Reshaping an antibody interface against a Mirini globin

The target is a globin domain-containing protein from Mirini, possibly a single domain of it: MTAIRRVSKKSFPAYRSLEDDEIKLIKKTWDLVKENDYRFIDILRHEMLCDLQMYELYFNPNKKADICVQELTEFKNHPKNVYSSLNSIVGDLENENVIVEQMIEIGKRHGRLGISRKHISFMTSNIYQAVECTIGPCMFDRLVEQSWDKFLTSFNDVVGVTAMKNNCKHGLC

The starting design is an antibody Fv: VH: EVKLEESGGGLVQPGGSMKLSCAASGFEFHLQSMDWVRQSPEKGLEWVAEIRTRARRYATNYAESVKGRFTISRDDSRSVVYLQMNNLKPEDTGIYYCTGKRDQYWGQGTTLTVSS VL: DIVLTQSPASLAVSLGQRATISCRASESIFNFVYDLLNWFQQKAGQPPKFLIYAASKLQSGVPARFSGSGSGTDFSLIIHPVEEDDTAVYFCQQDRKKPPTFGGGTKLEIK

Structure prediction before any mutation:
Amino acid sequence: MTAIRRVSKKSFPAYRSLEDDEIKLIKKTWDLVKENDYRFIDILRHEMLCDLQMYELYFNPNKKADICVQELTEFKNHPKNVYSSLNSIVGDLENENVIVEQMIEIGKRHGRLGISRKHISFMTSNIYQAVECTIGPCMFDRLVEQSWDKFLTSFNDVVGVTAMKNNCKHGLC
Amino acid sequence: EVKLEESGGGLVQPGGSMKLSCAASGFEFHLQSMDWVRQSPEKGLEWVAEIRTRARRYATNYAESVKGRFTISRDDSRSVVYLQMNNLKPEDTGIYYCTGKRDQYWGQGTTLTVSS
Amino acid sequence: DIVLTQSPASLAVSLGQRATISCRASESIFNFVYDLLNWFQQKAGQPPKFLIYAASKLQSGVPARFSGSGSGTDFSLIIHPVEEDDTAVYFCQQDRKKPPTFGGGTKLEIK
């Protein structure tokens, strides 16, 4: 097995470096998701529809009364965008600087939309559940759970910290 | 140094209640699922309950033998995990350990005795 | 629930010899990467101490004379050479399916 090289350069403090075994488990379970990617996208879409009130703040932050969020092209495409972002990040898990820069960019975008850290945590929890449901609970043993918990907690904290630093409440940027 | 320190055990009559506490230090408590495991001569080591992290919305799971009677909870700001035990039975007697990081960290245990 | 059967229930081993403790799972505990079988040591009056995870990987600080082997349903803890400090009860644990379950323990005594 080829050793996974870790970057020695200082990383964003909120990101917790993954061990080689954790990277392997995340990539292997993500491969299972990729084999059934329509299922992951459908589950995430379902979760968004079930929690529409939370996602209205993402796509209608100005609370315009004539917008039906579930009919917006951006809303309909969001599950695919989440999948694409995860696919890119998981593919580069060994390259800590690369994935942290992607997370920071996601955080900046959410901050400019005025999205709170609580909303980012809610979205991250939906991602976790979609992975678990896509591959099945029998494949989610305690070591797999720990690996995904660590990764997604780091994701949530980097995105959340960055969003708070770049928050544009009431359009005041 | 990782430390887990259980407290709150003692003697209680059947049907009674008891609350255990576990103070944690020396690791990032808020990033770890926490568990209770008990040990008795008759049943050996037996997992009792888990509570997940904030990222998993503090989801809980229980052994079938304690469902409906025990409640696990945590306070991340104080780094403490709790086990509220109601309607206690003699078979709940044992040493109760607080564990973290998927049973890599263990406290010294606190003894619960359920006897008339 | 996955049942773990340990054997023997107890054994006595001479100083410097090899001790072998078996653990058999009622079903496979392989998770497509690792066999999720852990080993713990419990000395009298102490909590269990984590020794081995993923069937064969030593926890940091555990002496190299401890080793684990096996796959699927059949696993062994091997201690060689045995030292006086190894007197304890040894437990296996599966962490593949909830609830995590433990074996009944094996008492090791050093002659």
């Amino acid at each position: 097995m080829t050793a996974i090289r870790r970057v020695s350069k200082k990383s964003f403090p909120a990101y917790r470096s993954l061990e080689d075994d954790e990277i392997k488990l995340i990539k292997k379970t993500w491969d299972l998701v990729k084999e059934n990617d329509y299922r992951f996208i459908d589950i995430l879409r379902h979760e968004m529809l079930c929690d529409l009130q939370m996602y209205e703040l993402y796509f209608n932050p100005n609370k315009k009364a004539d917008i039906c969020v579930q009919e917006l092209t951006e809303f309909k495409n969001h599950p695919k965008n989440v999948y694409s972002s995860l696919n890119s990040i998981v593919g580069d898990l060994e390259n800590e600087n690369v994935i942290v820069e992607q997370m920071i960019e996601i955080g900046k975008r959410h901050g400019r939309l005025g999205i709170s850290r609580k909303h980012i945590s809610f979205m991250t929890s939906n991602i976790y559940q979609a992975v678990e449901c896509t591959i099945g609970p029998c494949m989610f043993d305690r070591l797999v759970e720990q690996s995904w918990d660590k990764f997604l907690t780091s994701f949530n904290d980097v995105v959340g910290v960055t969003a708070m630093k770049n928050n544009c409440k009431h359009g005041l940027c | 140094e990782v430390k887990l320190e259980e407290s709150g055990g003692g003697l209680v009559q059947p049907g009674g209640s008891m609350k255990l506490s576990c103070a944690a230090s020396g690791f990032e408590f808020h990033l770890q699922s926490m568990d209770w495991v008990r040990q008795s001569p008759e049943k050996g080591l037996e997992w009792v309950a888990e509570i997940r992290t904030r990222a998993r919305r503090y989801a809980t799971n229980y052994a079938e033998s304690v469902k409906g009677r025990f409640t696990i909870s945590r306070d991340d700001s104080r780094s403490v995990v709790y086990l509220q035990m109601n309607n206690l039975k003699p078979e709940d007697t044992g040493i109760y350990y607080c564990t973290g990081k998927r049973d890599q960290y263990w406290g010294q245990g606190t003894t619960l005795t359920v006897s008339s | 629930d996955i049942v773990l059967t340990q054997s023997p229930a107890s054994l006595a081993v001479s100083l410097g010899q090899r001790a072998t403790i078996s653990c058999r799972a009622s079903e496979s505990i392989f998770n497509f990467v690792y066999d999720l079988l852990n080993w713990f040591q419990q000395k009298a009056g102490q909590p269990p101490k984590f020794l081995i995870y993923a069937a064969s990987k030593l926890q940091s600080g555990v002496p190299a004379r401890f080793s684990g082997s096996g796959s699927g349903t059949d696993f062994s803890l091997i201690i060689h050479p045995v030292e006086e400090d190894d007197t304890a009860v040894y437990f296996c644990q599966q962490d593949r399916k909830k609830p995590p379950t433990f074996g009944g323990g094996t008492k090791l005594e050093i002659k």

All structures and changes in binding here are computed, not measured. Numbering is sequential along each chain. Antibody residues carry VH or VL; unlabelled residues are the target's.

VH lies against the target's helices, with VH Arg52 pairing with Glu145 and Asp149. The VL CDR-L1 loop covers Leu25, Met139 and Leu143. Between them, Arg142 forms salt bridges with VH Asp103 and VL Asp95.

1. With VH D103G, predicted binding is weaker. This CDR-H3 aspartate paired with Arg142, which glycine cannot do. The model finds no reliable placement for the mutant, suggesting that the salt bridge helps anchor the antibody.

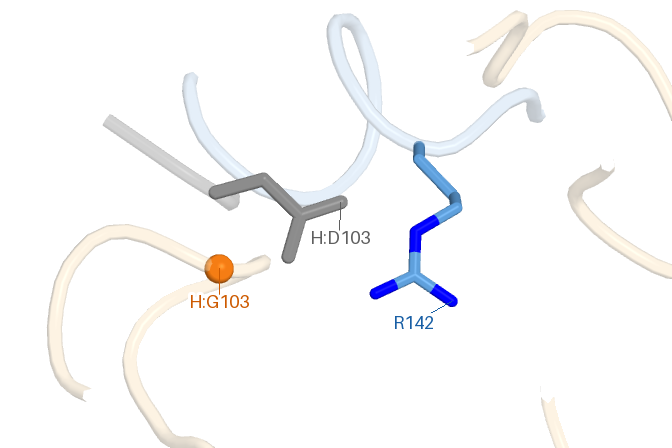
VH D103G beside Arg142, with the old side chain gray, the new one orange and target residues blue. Only one of the repeated predictions is pictured each time, with dashes for its possible hydrogen bonds; some don't hold up in repeat predictions, and the text doesn't count them.

2. VH R102E + D103Q is predicted to bind worse. VH Arg102 paired with Glu145, despite lying near the like-charged Arg142. Reversing its charge while neutralizing its neighbor plausibly costs both residues their salt bridges, though the new arrangement is uncertain.

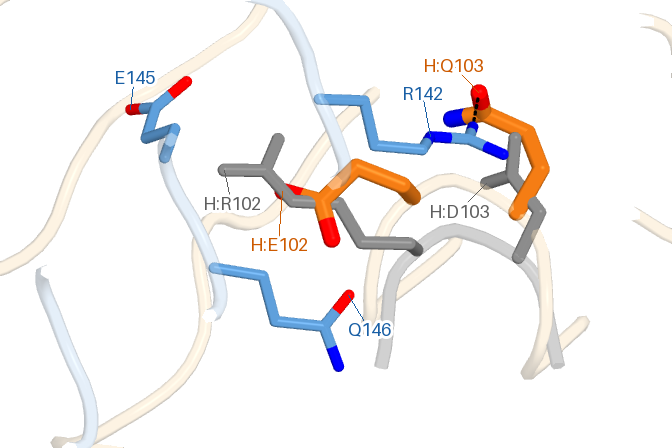
VH R102E + D103Q with Arg142, Glu145 and Gln146.

3. The mutant VH L31K + VL D95G is less likely to bind, by the model. VH Leu31 in CDR-H1 rested on Thr153, and VL Asp95 in CDR-L3 paired with Arg142. Without a dependable structure, neither substitution can be singled out.

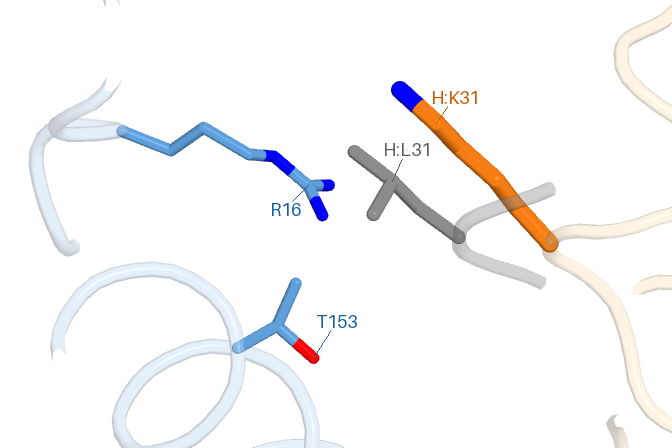
VH L31K with Arg16 and Thr153.

4. VH L31K + R102F leaves predicted binding about the same. VH Phe102 lies against Arg142, Glu145 and Gln146, shedding both a repulsion and a salt bridge. VH Lys31 leaves Thr153 and approaches the positive Arg16. Gains and losses may cancel.

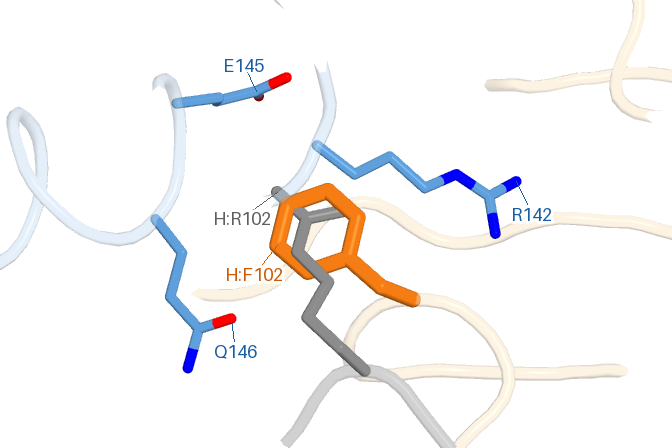
VH R102F with Arg142, Glu145 and Gln146.

5. VH R54F + R102Y + VL V33L + R96N is expected to be a weaker binder. VH Arg54 had no steady contact, but VH Arg102 paired with Glu145, VL Val33 touched Lys24 and Leu25, and VL Arg96 hydrogen-bonded to the Cys138 backbone. The mutant's position is unresolved, so the cause is unclear.

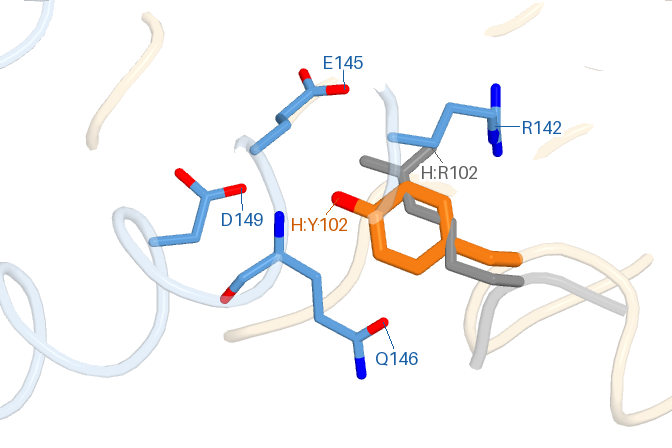
VH R102Y with Arg142, Glu145, Gln146 and Asp149.

6. With VH T53Q + VL D95G, the modelled interface improves greatly. In CDR-H2, the longer VH Gln53 hydrogen-bonds to Asp149, where threonine made no steady contact. VL Gly95 gives up its salt bridge to Arg142, but VH Asp35 forms one, perhaps because the arginine has room to move. The pair becomes the running best.

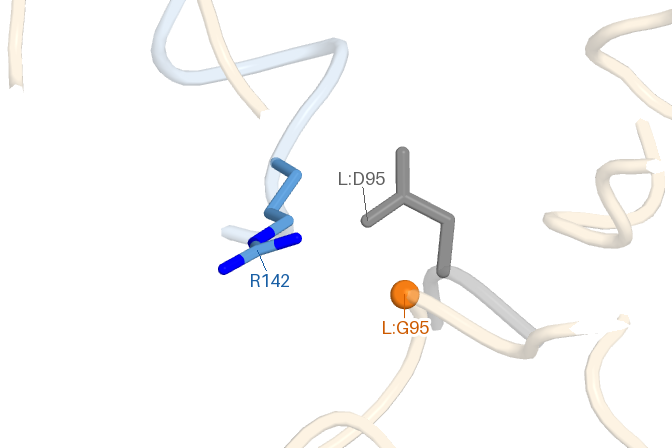
VL D95G beside Arg142.

7. VH E28D + R52S is predicted to bind far worse. The shorter VH Asp28 loses Arg16, and VH Ser52 loses the arginine's hydrogen bond to Tyr128 and salt bridges to Glu145 and Asp149. VH Glu50 also ends up near the like-charged Glu145.

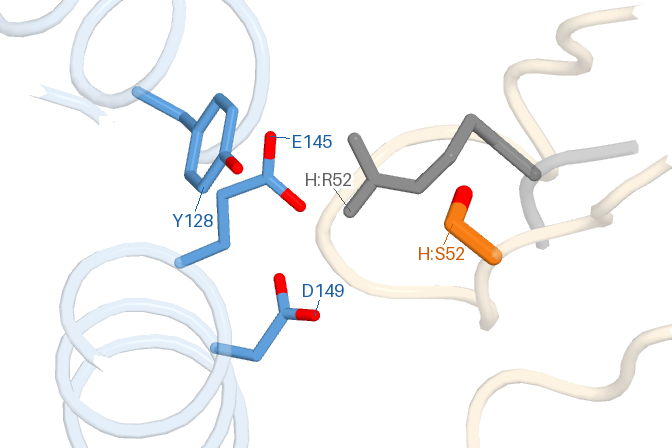
VH R52S with Tyr128, Glu145 and Asp149.

8. For VH R52N alone, predicted binding is much weaker. The short, neutral asparagine keeps none of the arginine's contacts, and VH Gln53 loses Asp149. VH Arg56 takes over Tyr128 and Glu145, apparently without making up the loss.

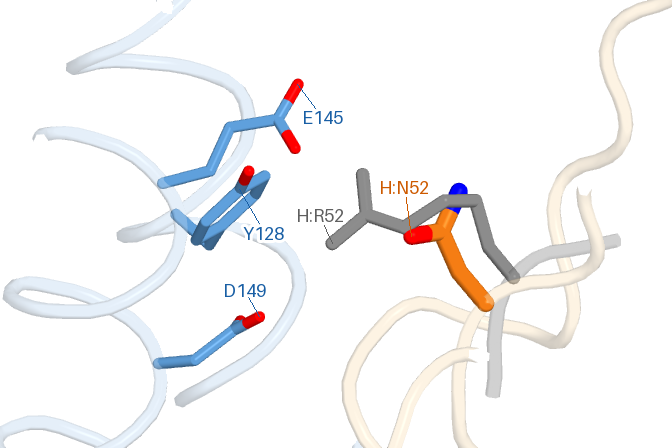
VH R52N with Tyr128, Glu145 and Asp149.

9. With VL Y34F + R96V, the modelled interface deteriorates sharply. VL Phe34 retains the contacts with Leu25 and Leu143 and adds Asp21, whereas VL Val96 loses the hydrogen bond to the Cys138 backbone. That loss is the likelier cause, though it is not tested alone.

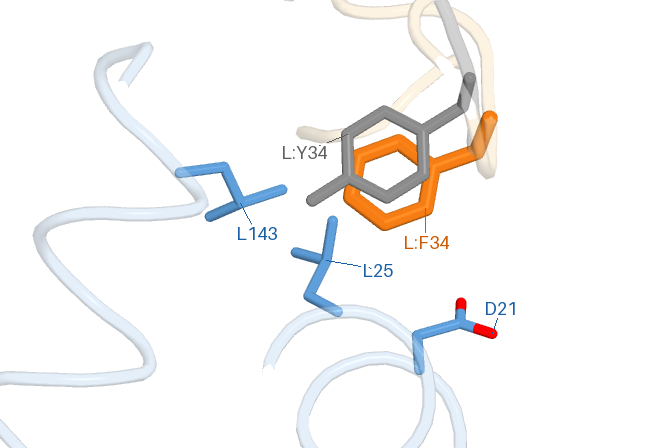
VL Y34F with Asp21, Leu25 and Leu143.

10. VH D35G + R57Q is much less likely to bind, by the model. VH Asp35 paired with Arg142, while VH Arg57 engaged Asp51, Phe122 and Asn126. Removing either charge could matter, and no convincing complex emerges to separate them.

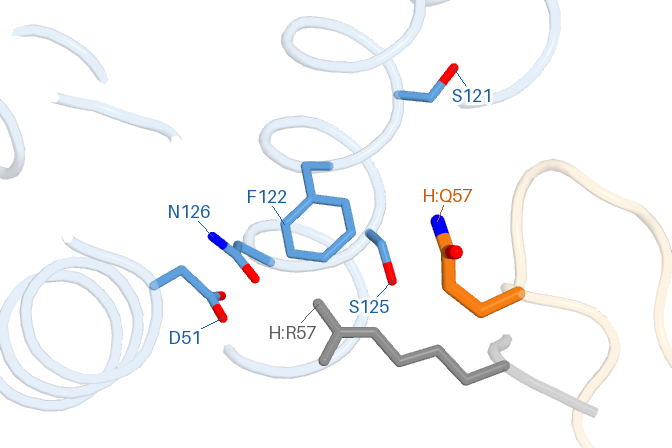
VH R57Q with Asp51, Ser121, Phe122, Ser125 and Asn126.

11. VH K101M + VL A54G is predicted to bind about equally well. Methionine only grazes Gln146, as lysine did, and glycine in CDR-L2 drops a faint contact with Leu143. Both positions seem peripheral, and the running best stands.

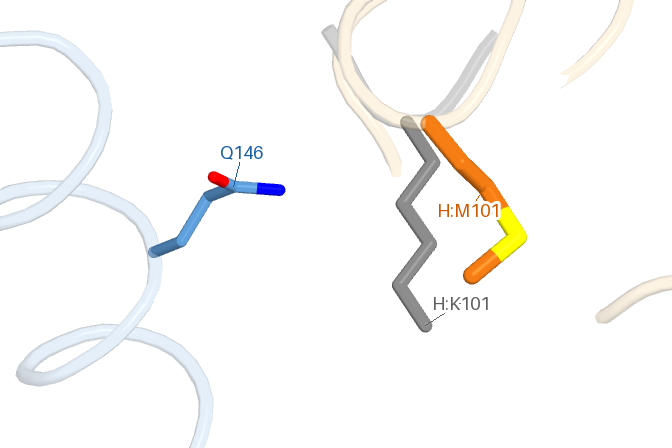
VH K101M beside Gln146.

12. VH A55L makes predicted binding stronger. This CDR-H2 position keeps its backbone hydrogen bond to Ser125, and leucine now reaches Thr124, Tyr128 and Leu152. Covering this helical surface with a larger nonpolar side chain probably explains the gain, although neighboring salt bridges also shift. It is carried forward.

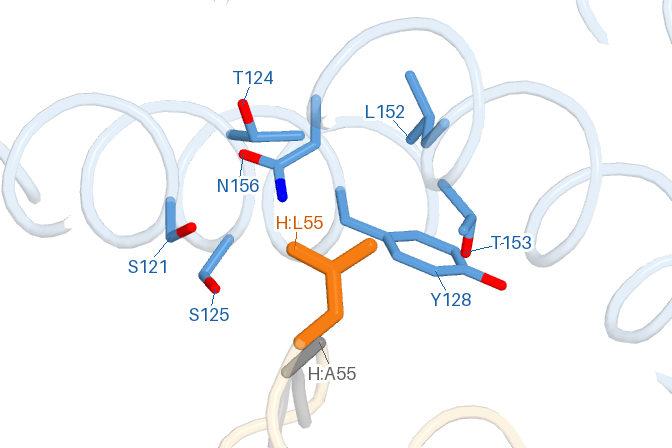
VH A55L with Ser121, Thr124, Ser125, Tyr128, Leu152, Thr153 and Asn156.

13. VH R102Y + VL F32L is expected to be a stronger binder. VH Tyr102 removes the repulsion with Arg142, lies along that helix and hydrogen-bonds to Asp149, while VH Arg56 picks up Glu145. VL Leu32 keeps Lys28 and Met139 and adds Thr29 and the target's own Leu32. Either substitution may contribute, and both join the running best.

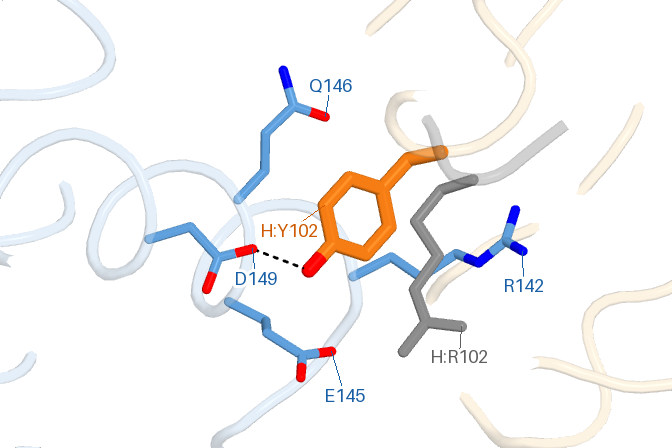
VH R102Y with Arg142, Glu145, Gln146 and Asp149.

14. The mutant VH R52D + R54L is predicted to bind worse. VH Asp52 puts a negative charge beside Glu145, likely turning an attraction into a repulsion. VH position 54 only brushes the target, before and after.

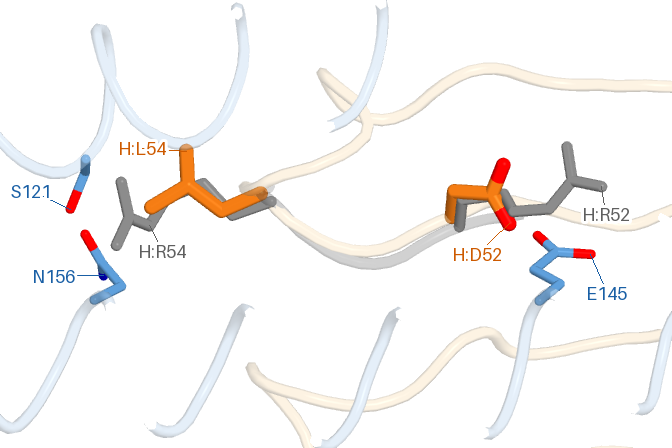
VH R52D + R54L with Ser121, Glu145 and Asn156.

15. With VH L31K + R52K + Q104E + VL L36N, the modelled interface improves. VH Lys31 now stays on Thr153 and pairs with Asp157, and VH Lys52 preserves the Glu145 salt bridge. VH Glu104 loses a hydrogen bond to Gln146, while VL Asn36 trades packing on Asp141 and Leu143 for a hydrogen bond to Asp141. All four are kept, their individual effects unknown.

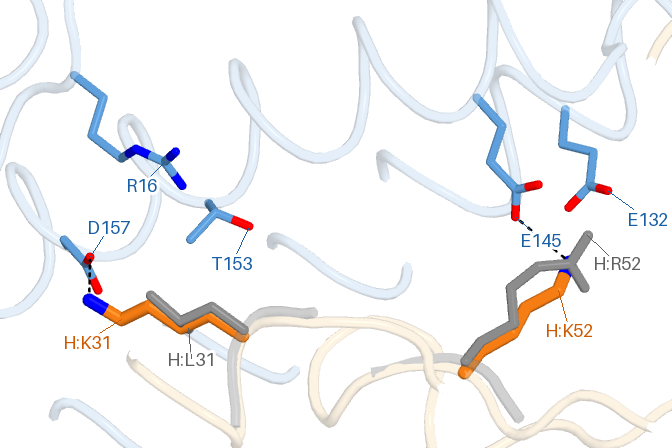
VH L31K + R52K with Arg16, Glu132, Glu145, Thr153 and Asp157.

16. VH K52V + VL L32F barely changes predicted binding. VH Val52 loses the Glu145 salt bridge, but VH Arg56 and VH Tyr102 make new contacts there, which may explain why the charge is now dispensable. VL Phe32 keeps Met139 and exchanges target Leu32 for Lys28. The running best is unchanged.

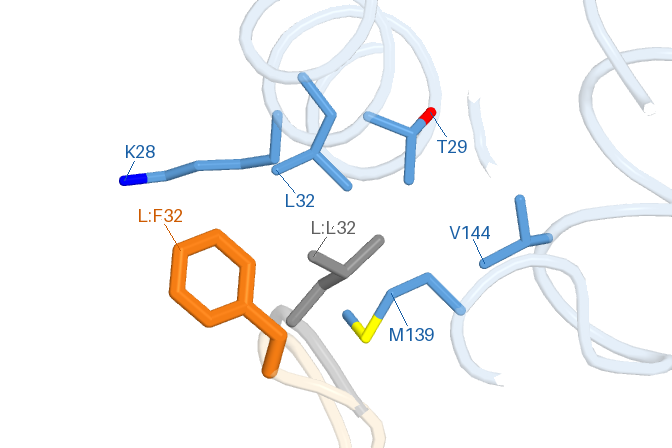
VL L32F with target Lys28, Thr29, Leu32, Met139 and Val144.

17. VL L32I + Y34F is about as likely to bind, by the model. VL Ile32 touches the same residues as leucine. VL Phe34 keeps Asp21 and Leu25 but leaves Leu143, so the tyrosine hydroxyl appears unnecessary. Neither substitution is kept.

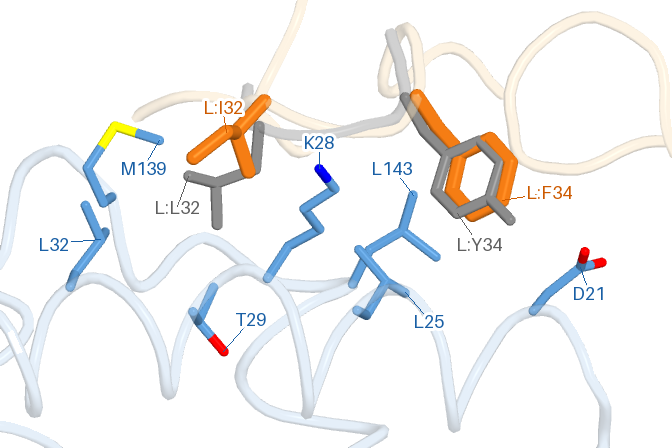
VL L32I + Y34F with target Asp21, Leu25, Lys28, Thr29, Leu32, Met139 and Leu143.

The best design is mutant 15, which carries VH L31K + R52K + T53Q + A55L + R102Y + Q104E and VL F32L + L36N + D95G. Its interface is confidently modelled, and it is predicted to bind far better than the start: VH: EVKLEESGGGLVQPGGSMKLSCAASGFEFHKQSMDWVRQSPEKGLEWVAEIKQRLRRYATNYAESVKGRFTISRDDSRSVVYLQMNNLKPEDTGIYYCTGKYDEYWGQGTTLTVSS VL: DIVLTQSPASLAVSLGQRATISCRASESIFNLVYDNLNWFQQKAGQPPKFLIYAASKLQSGVPARFSGSGSGTDFSLIIHPVEEDDTAVYFCQQGRKKPPTFGGGTKLEIK

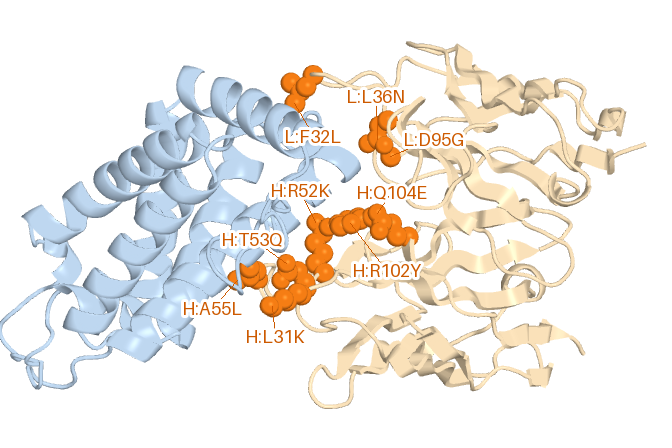
The final complex, with the target pale blue, the antibody pale orange and side chains that differ from the start as orange spheres.

The predictions favor acidic partners for Arg142 at VH 35 and VH 103, with tyrosine alongside at VH 102. The acidic surface around Glu132, Glu145 and Asp157 suits long basic side chains at VH 31, VH 52 and VH 56. Leucine at VH 55 has the clearest individual support for a gain, while glutamine at VH 53 and glycine at VL 95 are supported as a pair. The patch around Leu25, target Leu32 and Met139 accepts several hydrophobic shapes at VL 32 and either aromatic ring tried at VL 34.

The predictions argue against glycine at VH 103 and short polar or acidic residues at VH 52, although valine is tolerated there once neighbors cover Glu145. On less direct evidence, they also favor keeping VH Arg57, which reaches Asp51 and Asn126, and VL Arg96, which holds the Cys138 backbone.